Biochemist: An arginine stands out in a loop of our target, cytochrome c2 from Ketogulonicigenium, its positive charge just ahead of a hydrophobic run of methionine, alanine, phenylalanine and valine.

The target is: MSGLMSKLVRPAALFAMTMMGAGVAAPVFAADPEAGARSFARQCTSCHVLRDDGGRMLVGTGARTGPNLFGLARRPAGTAEGFVYSTAMQQLAARTMLWDEPSFVAFVTGPGPFLQQRLSDRRANSRMAFVVSNPADAADLWAYLSGLGN

The starting minibinder, of 94 residues, is: MTKKEKKELAKEQIKMLEKHMKKAAELIQKYEKKLKDLKGKEEDEDIERDEEFYEDLIYFLSYAFSDMAQVRFDTMELLADLEDDDDDDDDDDN

Predicted starting complex, target first:
Amino acid sequence: MSGLMSKLVRPAALFAMTMMGAGVAAPVFAADPEAGARSFARQCTSCHVLRDDGGRMLVGTGARTGPNLFGLARRPAGTAEGFVYSTAMQQLAARTMLWDEPSFVAFVTGPGPFLQQRLSDRRANSRMAFVVSNPADAADLWAYLSGLGN
Amino acid sequence: MTKKEKKELAKEQIKMLEKHMKKAAELIQKYEKKLKDLKGKEEDEDIERDEEFYEDLIYFLSYAFSDMAQVRFDTMELLADLEDDDDDDDDDDN
């Protein structure tokens, strides 16, 4: 606790300048699950809930127009219990596609185009017409959602 | 158009969208209950046709709901921008 907590709690900017000649600066931006939780509340709860495996509502007001997103990172796309997916999403489920950050971000920033490209079918559609227009929000959402039920 | 008038129009649009979204969600929920009842019955060709029909109705309404949710969110962002501008546009006639 003591000793290793250097009294050099100076702003990172001064530290970054001293490292210029020797190494790579730390990443300026990283996905933030707390920002993701706020984005979820603002953008997603109109259609989605986070209901845990025991049936407790963790987030949301009982919306059912989109699937429950709890455990999204641990199951194939299109497999949430009790939700009727579009034909295109059912085709992804049949392929047992797993979400990861790139595929999640691509989907929520362009659900229709994502399905059309992934299935090579210009008529593929999504029940989710909503677009998360800011990719940083989408990355934050993934950080948040993928950590749930860990 | 004044900032006040823009804010009131945005608020009115949000309110109208929320009203229609609520009605769409109620219909979706009603049809989902019907679909659940059908899936509890012994399967035959007529039951499967009715299931597909309700699935189509739910799909159409869900798509419309999702579009309205997008417009509502975008309108809320416009309203938030207008409220931030109020802090910068203080009346200096006094």

Structural biologist: All structures and outcomes here are computed, not measured. Each variant is compared with the parent, meaning the best design so far.

Biochemist: How does Phe65→His/Phe73→Tyr, in the binder's second helix, affect affinity?

Structural biologist: Predicted affinity increases, and this becomes the parent. The starting design has no reliable placement on the target. Now binder His65 rests against target Thr65, and binder Tyr73 against target Arg42, Gln43 and Phe130. Rings with polar groups may suit these partly polar surfaces, though neither substitution can be credited alone.

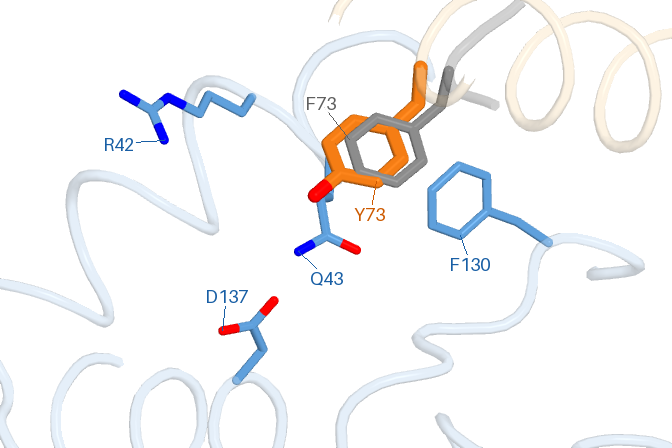
Phe73→Tyr beside target Arg42, Gln43, Phe130 and Asp137, with the old side chain gray, the new one orange and target residues blue. Each close-up shows one of several predicted models, with close polar atoms joined by dashes; the text goes by what most predictions agree on, which may be fewer bonds.

Biochemist: Is Tyr73→Glu beneficial, detrimental or neutral?

Structural biologist: Strongly detrimental in the prediction, so the parent stays. Tyrosine covers target Arg42, Gln43 and Phe130, whereas glutamate leaves the binder without a convincing pose. A charge complementary to the arginine apparently cannot replace the ring's broad surface.

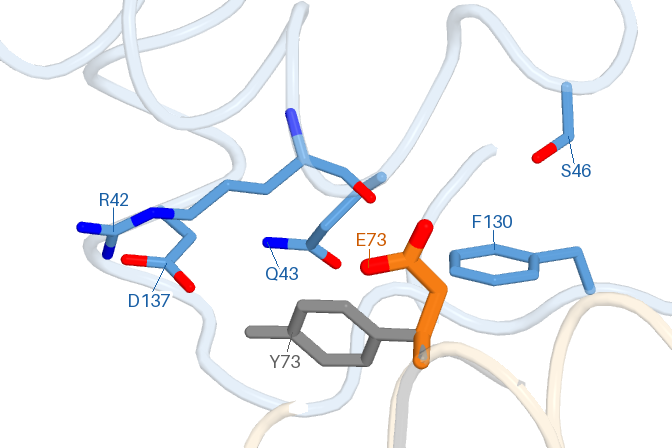
Tyr73→Glu laid onto the parent's pose, near target Arg42, Gln43 and Phe130.

Biochemist: Does His65→Ala compromise recognition of the target?

Structural biologist: Yes, predicted recognition suffers, and His65 is kept. The binder no longer docks reliably, probably because a methyl group is too small to reproduce the ring's contact with target Thr65.

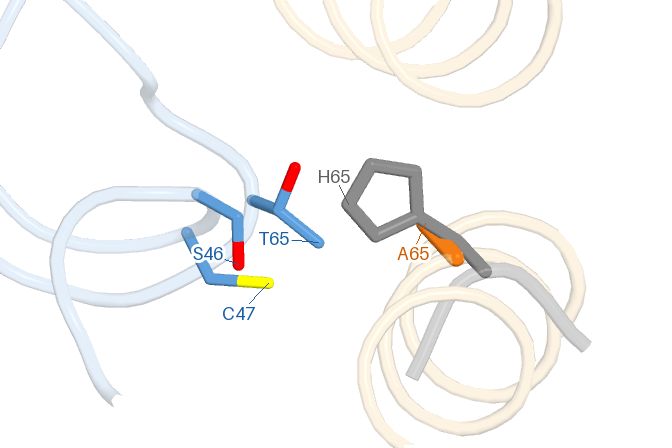
His65→Ala with target Ser46, Cys47 and Thr65.

Biochemist: True or false: the Ser66→Leu variant binds less tightly than the parent.

Structural biologist: False; predicted binding is roughly equal, and the parent is retained. In the second helix, serine lies against target Met128 and Ala129 and hydrogen-bonds to the backbone of Ala129 and Phe130. Leucine's side chain cannot make those bonds, and it meets target Phe114 and Gln117 in a different pose. The tie therefore doesn't show that leucine fits the original site.

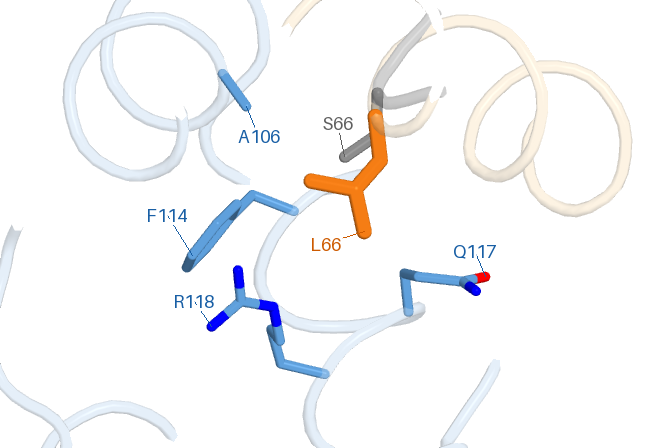
Ser66→Leu with the parent laid onto the new pose, near target Ala106, Phe114, Gln117 and Arg118.

Biochemist: Does Ile58→Val/His65→Tyr/Ser66→Thr improve binding?

Structural biologist: No, modelled binding is far worse, and the variant is dropped. In the parent, these second-helix residues respectively graze target Arg127, meet Thr65 and bond to the loop backbone. The variant has no dependable pose. Extra bulk at binder positions 65 or 66 could crowd the interface, but the effects can't be separated.

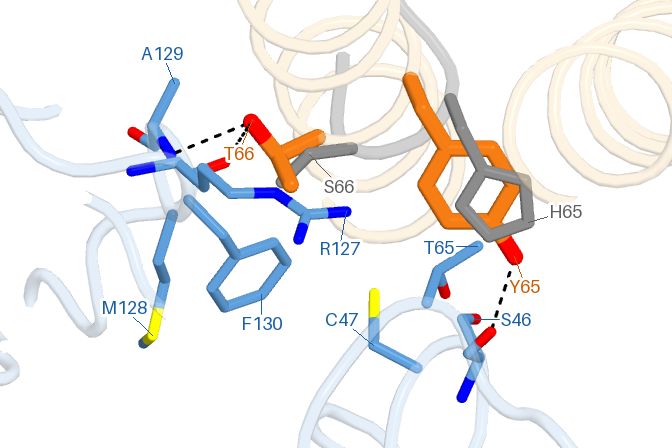
Ser66→Thr and His65→Tyr near target Thr65, Met128, Ala129 and Phe130.

Biochemist: What is the effect of Ile58→Leu on affinity?

Structural biologist: Computed affinity increases, giving a new parent. Isoleucine only brushes target Arg127, while leucine settles against it, and binder Ile28 in the first helix gains contact with target Thr65. Moving the branch farther from the backbone may help the side chain reach the arginine.

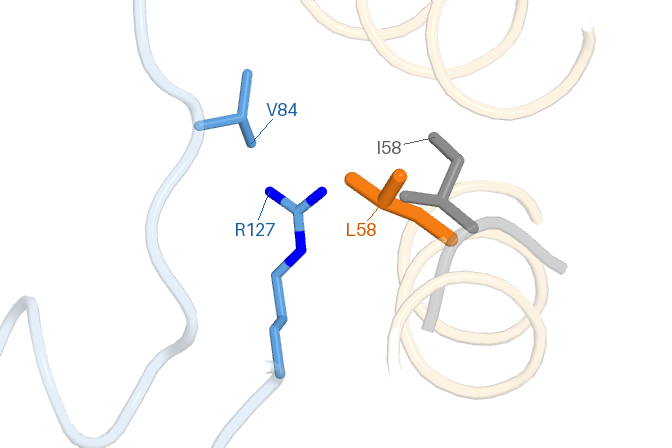
Ile58→Leu with target Val84 and Arg127.

Biochemist: Which label fits Glu32→Pro: beneficial, detrimental or neutral?

Structural biologist: Detrimental, by a large predicted margin, so the parent stands. From the first helix, Glu32 touches target Val84 and forms a salt bridge with Arg127. With proline, no clear docking emerges. It lacks glutamate's reach and may also distort the helix.

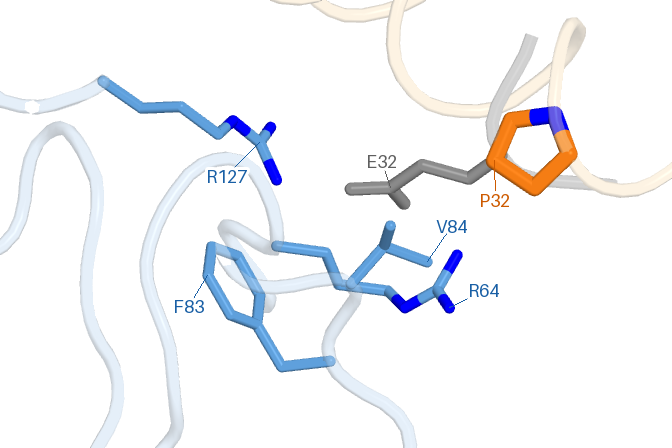
Glu32→Pro laid onto the parent's pose, near target Arg64, Phe83, Val84 and Arg127.

Biochemist: Does Glu32→Val compromise recognition?

Structural biologist: Yes, severely in the prediction, and it isn't kept. The pose that brings glutamate to target Val84 and Arg127 is no longer supported. Proline's backbone effects thus seem an incomplete explanation, and this position may need a longer, polar side chain.

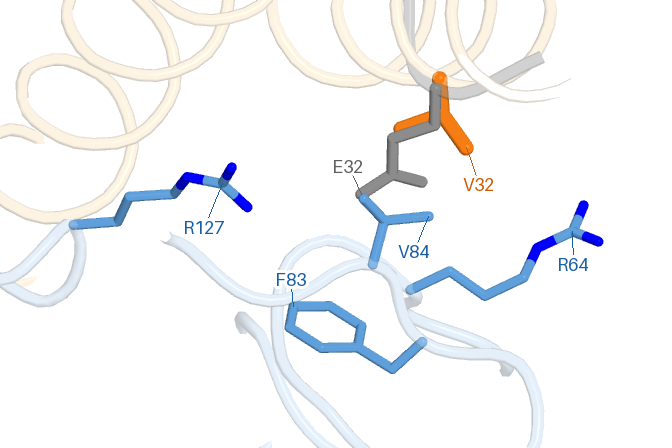
Glu32→Val with target Arg64, Phe83, Val84 and Arg127.

Biochemist: True or false: Met21→Arg/Gln70→His binds less tightly than the parent.

Structural biologist: True, it is predicted to bind much less tightly, and is set aside. In the parent, first-helix Met21 skims target Ser46, while second-helix Gln70 lies against target Phe130 and hydrogen-bonds to the Val131 backbone. The variant's placement is uncertain. Histidine might miss that bond, or arginine might be unwelcome near an arginine-rich surface.

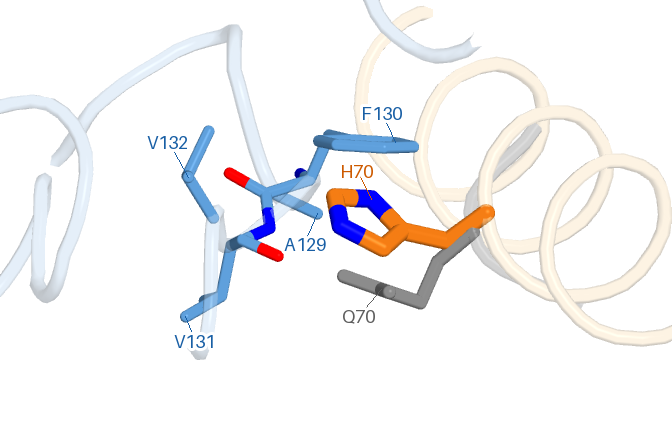
Gln70→His laid onto the parent's pose, near target Ala129, Phe130, Val131 and Val132.

Biochemist: Does Tyr63→Leu/Ala69→Pro/Glu77→Trp improve binding?

Structural biologist: No, expected binding is far worse, leaving the parent unchanged. Along the second helix, Tyr63 contacts target Ala129, Ala69 lightly touches target Ser46, Cys47 and Phe130, and Glu77 forms a salt bridge with target Arg42. No credible pose remains after the substitutions. Proline within a helix is a natural suspect, but the lost charge pair or altered packing could also matter.

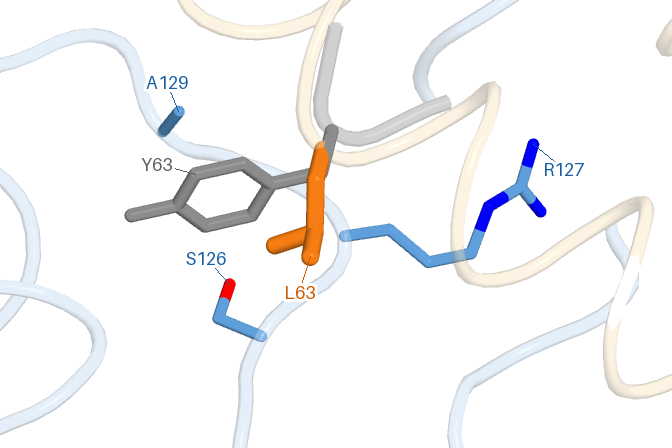
Tyr63→Leu laid onto the parent's pose, near target Ser126, Arg127 and Ala129.

Biochemist: Evaluate the effect of Met21→Asn/Glu32→Val/Gln70→Tyr on affinity.

Structural biologist: Predicted affinity falls sharply, so the parent remains. The original residues reach target Ser46, Val84, Arg127, Phe130 and Val131, but the variant cannot be placed with confidence. Glu32→Val is already very damaging alone, so this says little about the other two substitutions.

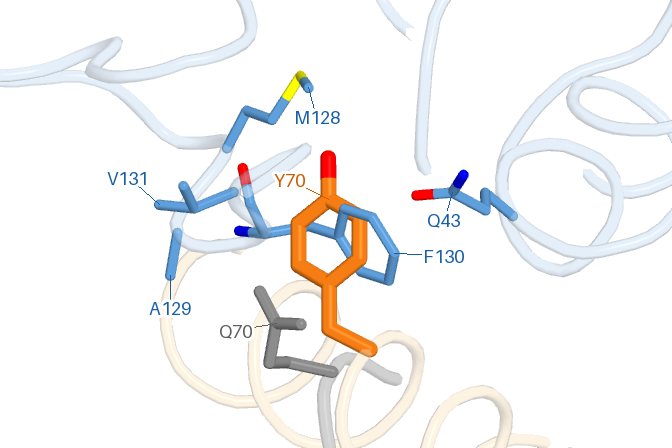
Gln70→Tyr laid onto the parent's pose, near target Gln43, Phe130 and Val131.

Biochemist: Would you call Leu58→Phe/Ser66→Asp/Gln70→Glu beneficial, detrimental or neutral?

Structural biologist: Highly detrimental as modelled, and none of it carries forward. Leucine's packing against target Arg127 and the backbone bonds made by binder Ser66 and Gln70 give way to an ill-defined complex. Carboxylates cannot donate hydrogen bonds to backbone carbonyls and are costly to bury, which may explain it, though phenylalanine's bulk could contribute.

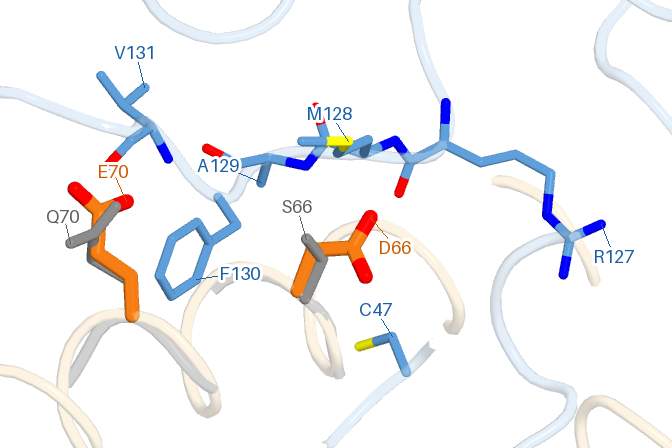
Ser66→Asp and Gln70→Glu laid onto the parent's pose, near target Met128, Ala129, Phe130 and Val131.

Biochemist: Is recognition compromised by Tyr63→Ile?

Structural biologist: No, predicted recognition improves, and this is the new parent. Isoleucine keeps tyrosine's contact with target Ala129 and adds Arg127. Binder Ser66 trades its backbone bond with target Phe130 for one with Arg127, and loses contact with Met128. A compact hydrophobic side chain may fit this loop better than the long ring.

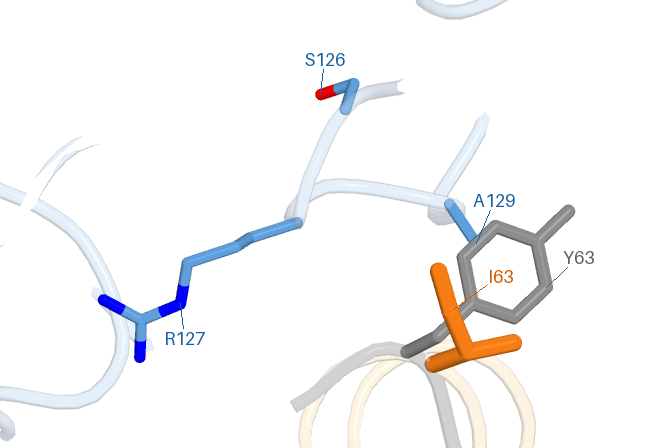
Tyr63→Ile with target Ser126, Arg127 and Ala129.

Biochemist: True or false: Leu35→Tyr weakens binding relative to the parent.

Structural biologist: False; computed binding is about the same, so Leu35 stays. This first-helix leucine only just reaches target Val84, and tyrosine makes fuller contact. The contacts don't explain why that brings no gain.

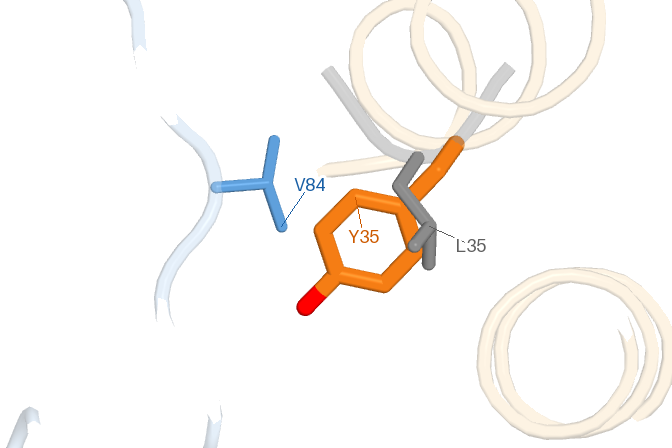
Leu35→Tyr with target Val84.

Biochemist: Does Lys36→Glu/Ser62→Gly improve binding?

Structural biologist: No, it makes predicted binding far worse, and the parent is kept. Lys36, in the first helix, hydrogen-bonds to the backbone of target Gly82 and leans on Val84, whereas glutamate makes no lasting contact. Ser62, in the second, touches and hydrogen-bonds to target Arg127, which glycine hardly reaches. The pose shifts, separating binder Ile28 from target Thr65 and binder Leu58 from target Arg127. Either substitution could be responsible.

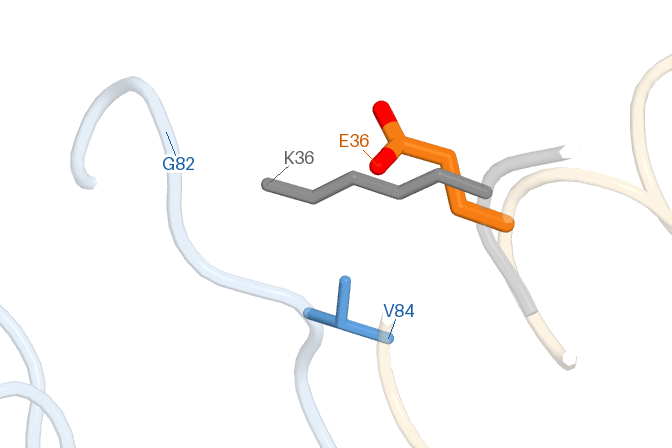
Lys36→Glu with target Gly82 and Val84.

Biochemist: How does Glu32→Gln/Glu55→Ser/Tyr59→Asp affect affinity?

Structural biologist: Predicted affinity increases, and the variant becomes the parent. Gln32 gives up the salt bridge to target Arg127, but lies against Phe83 and Val84 and hydrogen-bonds to the Val84 backbone. In the second helix, Ser55 hydrogen-bonds to target Arg127, where Glu55 has no consistent partner. Asp59 exchanges tyrosine's contact with target Asn125 for packing and a salt bridge with Arg127.

Elsewhere, binder Gln29, Leu35 and Ser66 gain packing against target Arg64, Val84 and Met128, respectively. Binder Ser62 and Ser66 lose their hydrogen bonds to target Arg127, and binder Ile63 leaves target Ala129. Moving the arginine's charge partner to the second helix plausibly frees position 32 for the neighbouring loop, but no substitution is isolated.

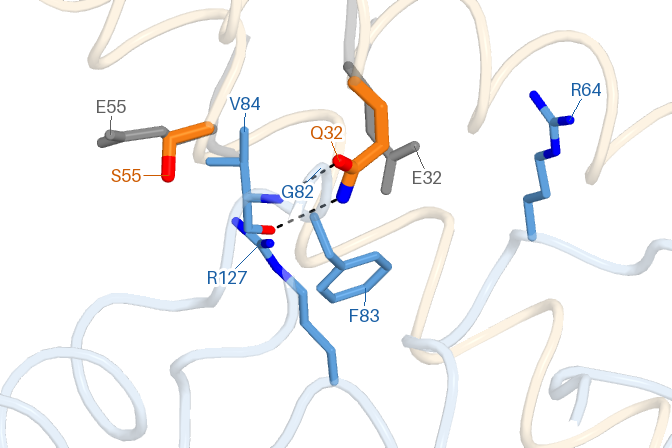
Glu32→Gln and Glu55→Ser near target Arg64, Phe83, Val84 and Arg127.

Biochemist: Which design is best overall?

Structural biologist: That last variant, which has a confidently modelled interface and is predicted to be far better than the start. It carries Glu32→Gln/Glu55→Ser/Ile58→Leu/Tyr59→Asp/Tyr63→Ile/Phe65→His/Phe73→Tyr.

Its sequence is: MTKKEKKELAKEQIKMLEKHMKKAAELIQKYQKKLKDLKGKEEDEDIERDEEFYSDLLDFLSIAHSDMAQVRYDTMELLADLEDDDDDDDDDDN

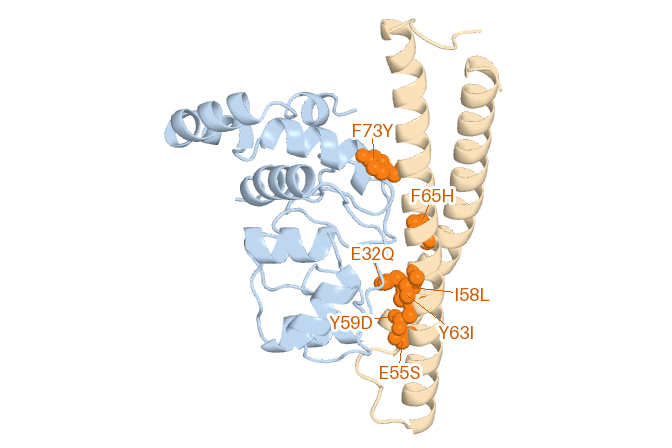
The final complex, with the target pale blue, the binder pale orange and side chains that differ from the start as orange spheres.

Biochemist: So what does this target want from a binder?

Structural biologist: The predictions favor surrounding target Arg127 from the second helix, with aliphatic side chains at 58 and 63, a carboxylate at 59 and serines at 55 and 62. Farther along, they favor histidine at 65 against target Thr65, neutral hydrogen-bonding residues at 66 and 70 for the target backbone from Ala129 to Val131, and tyrosine at 73 over target Arg42, Gln43 and Phe130. On the first helix, long polar side chains at 32 and 36 engage the target loop from Gly82 to Val84, supported by packing from binder Ile28, Gln29 and Leu35.

They disfavor proline or valine at binder position 32, alanine at 65 and glutamate at 73. With less certainty, because these come in combinations, they also argue against acids at 36, 66 and 70, glycine at 62 and proline within the second helix.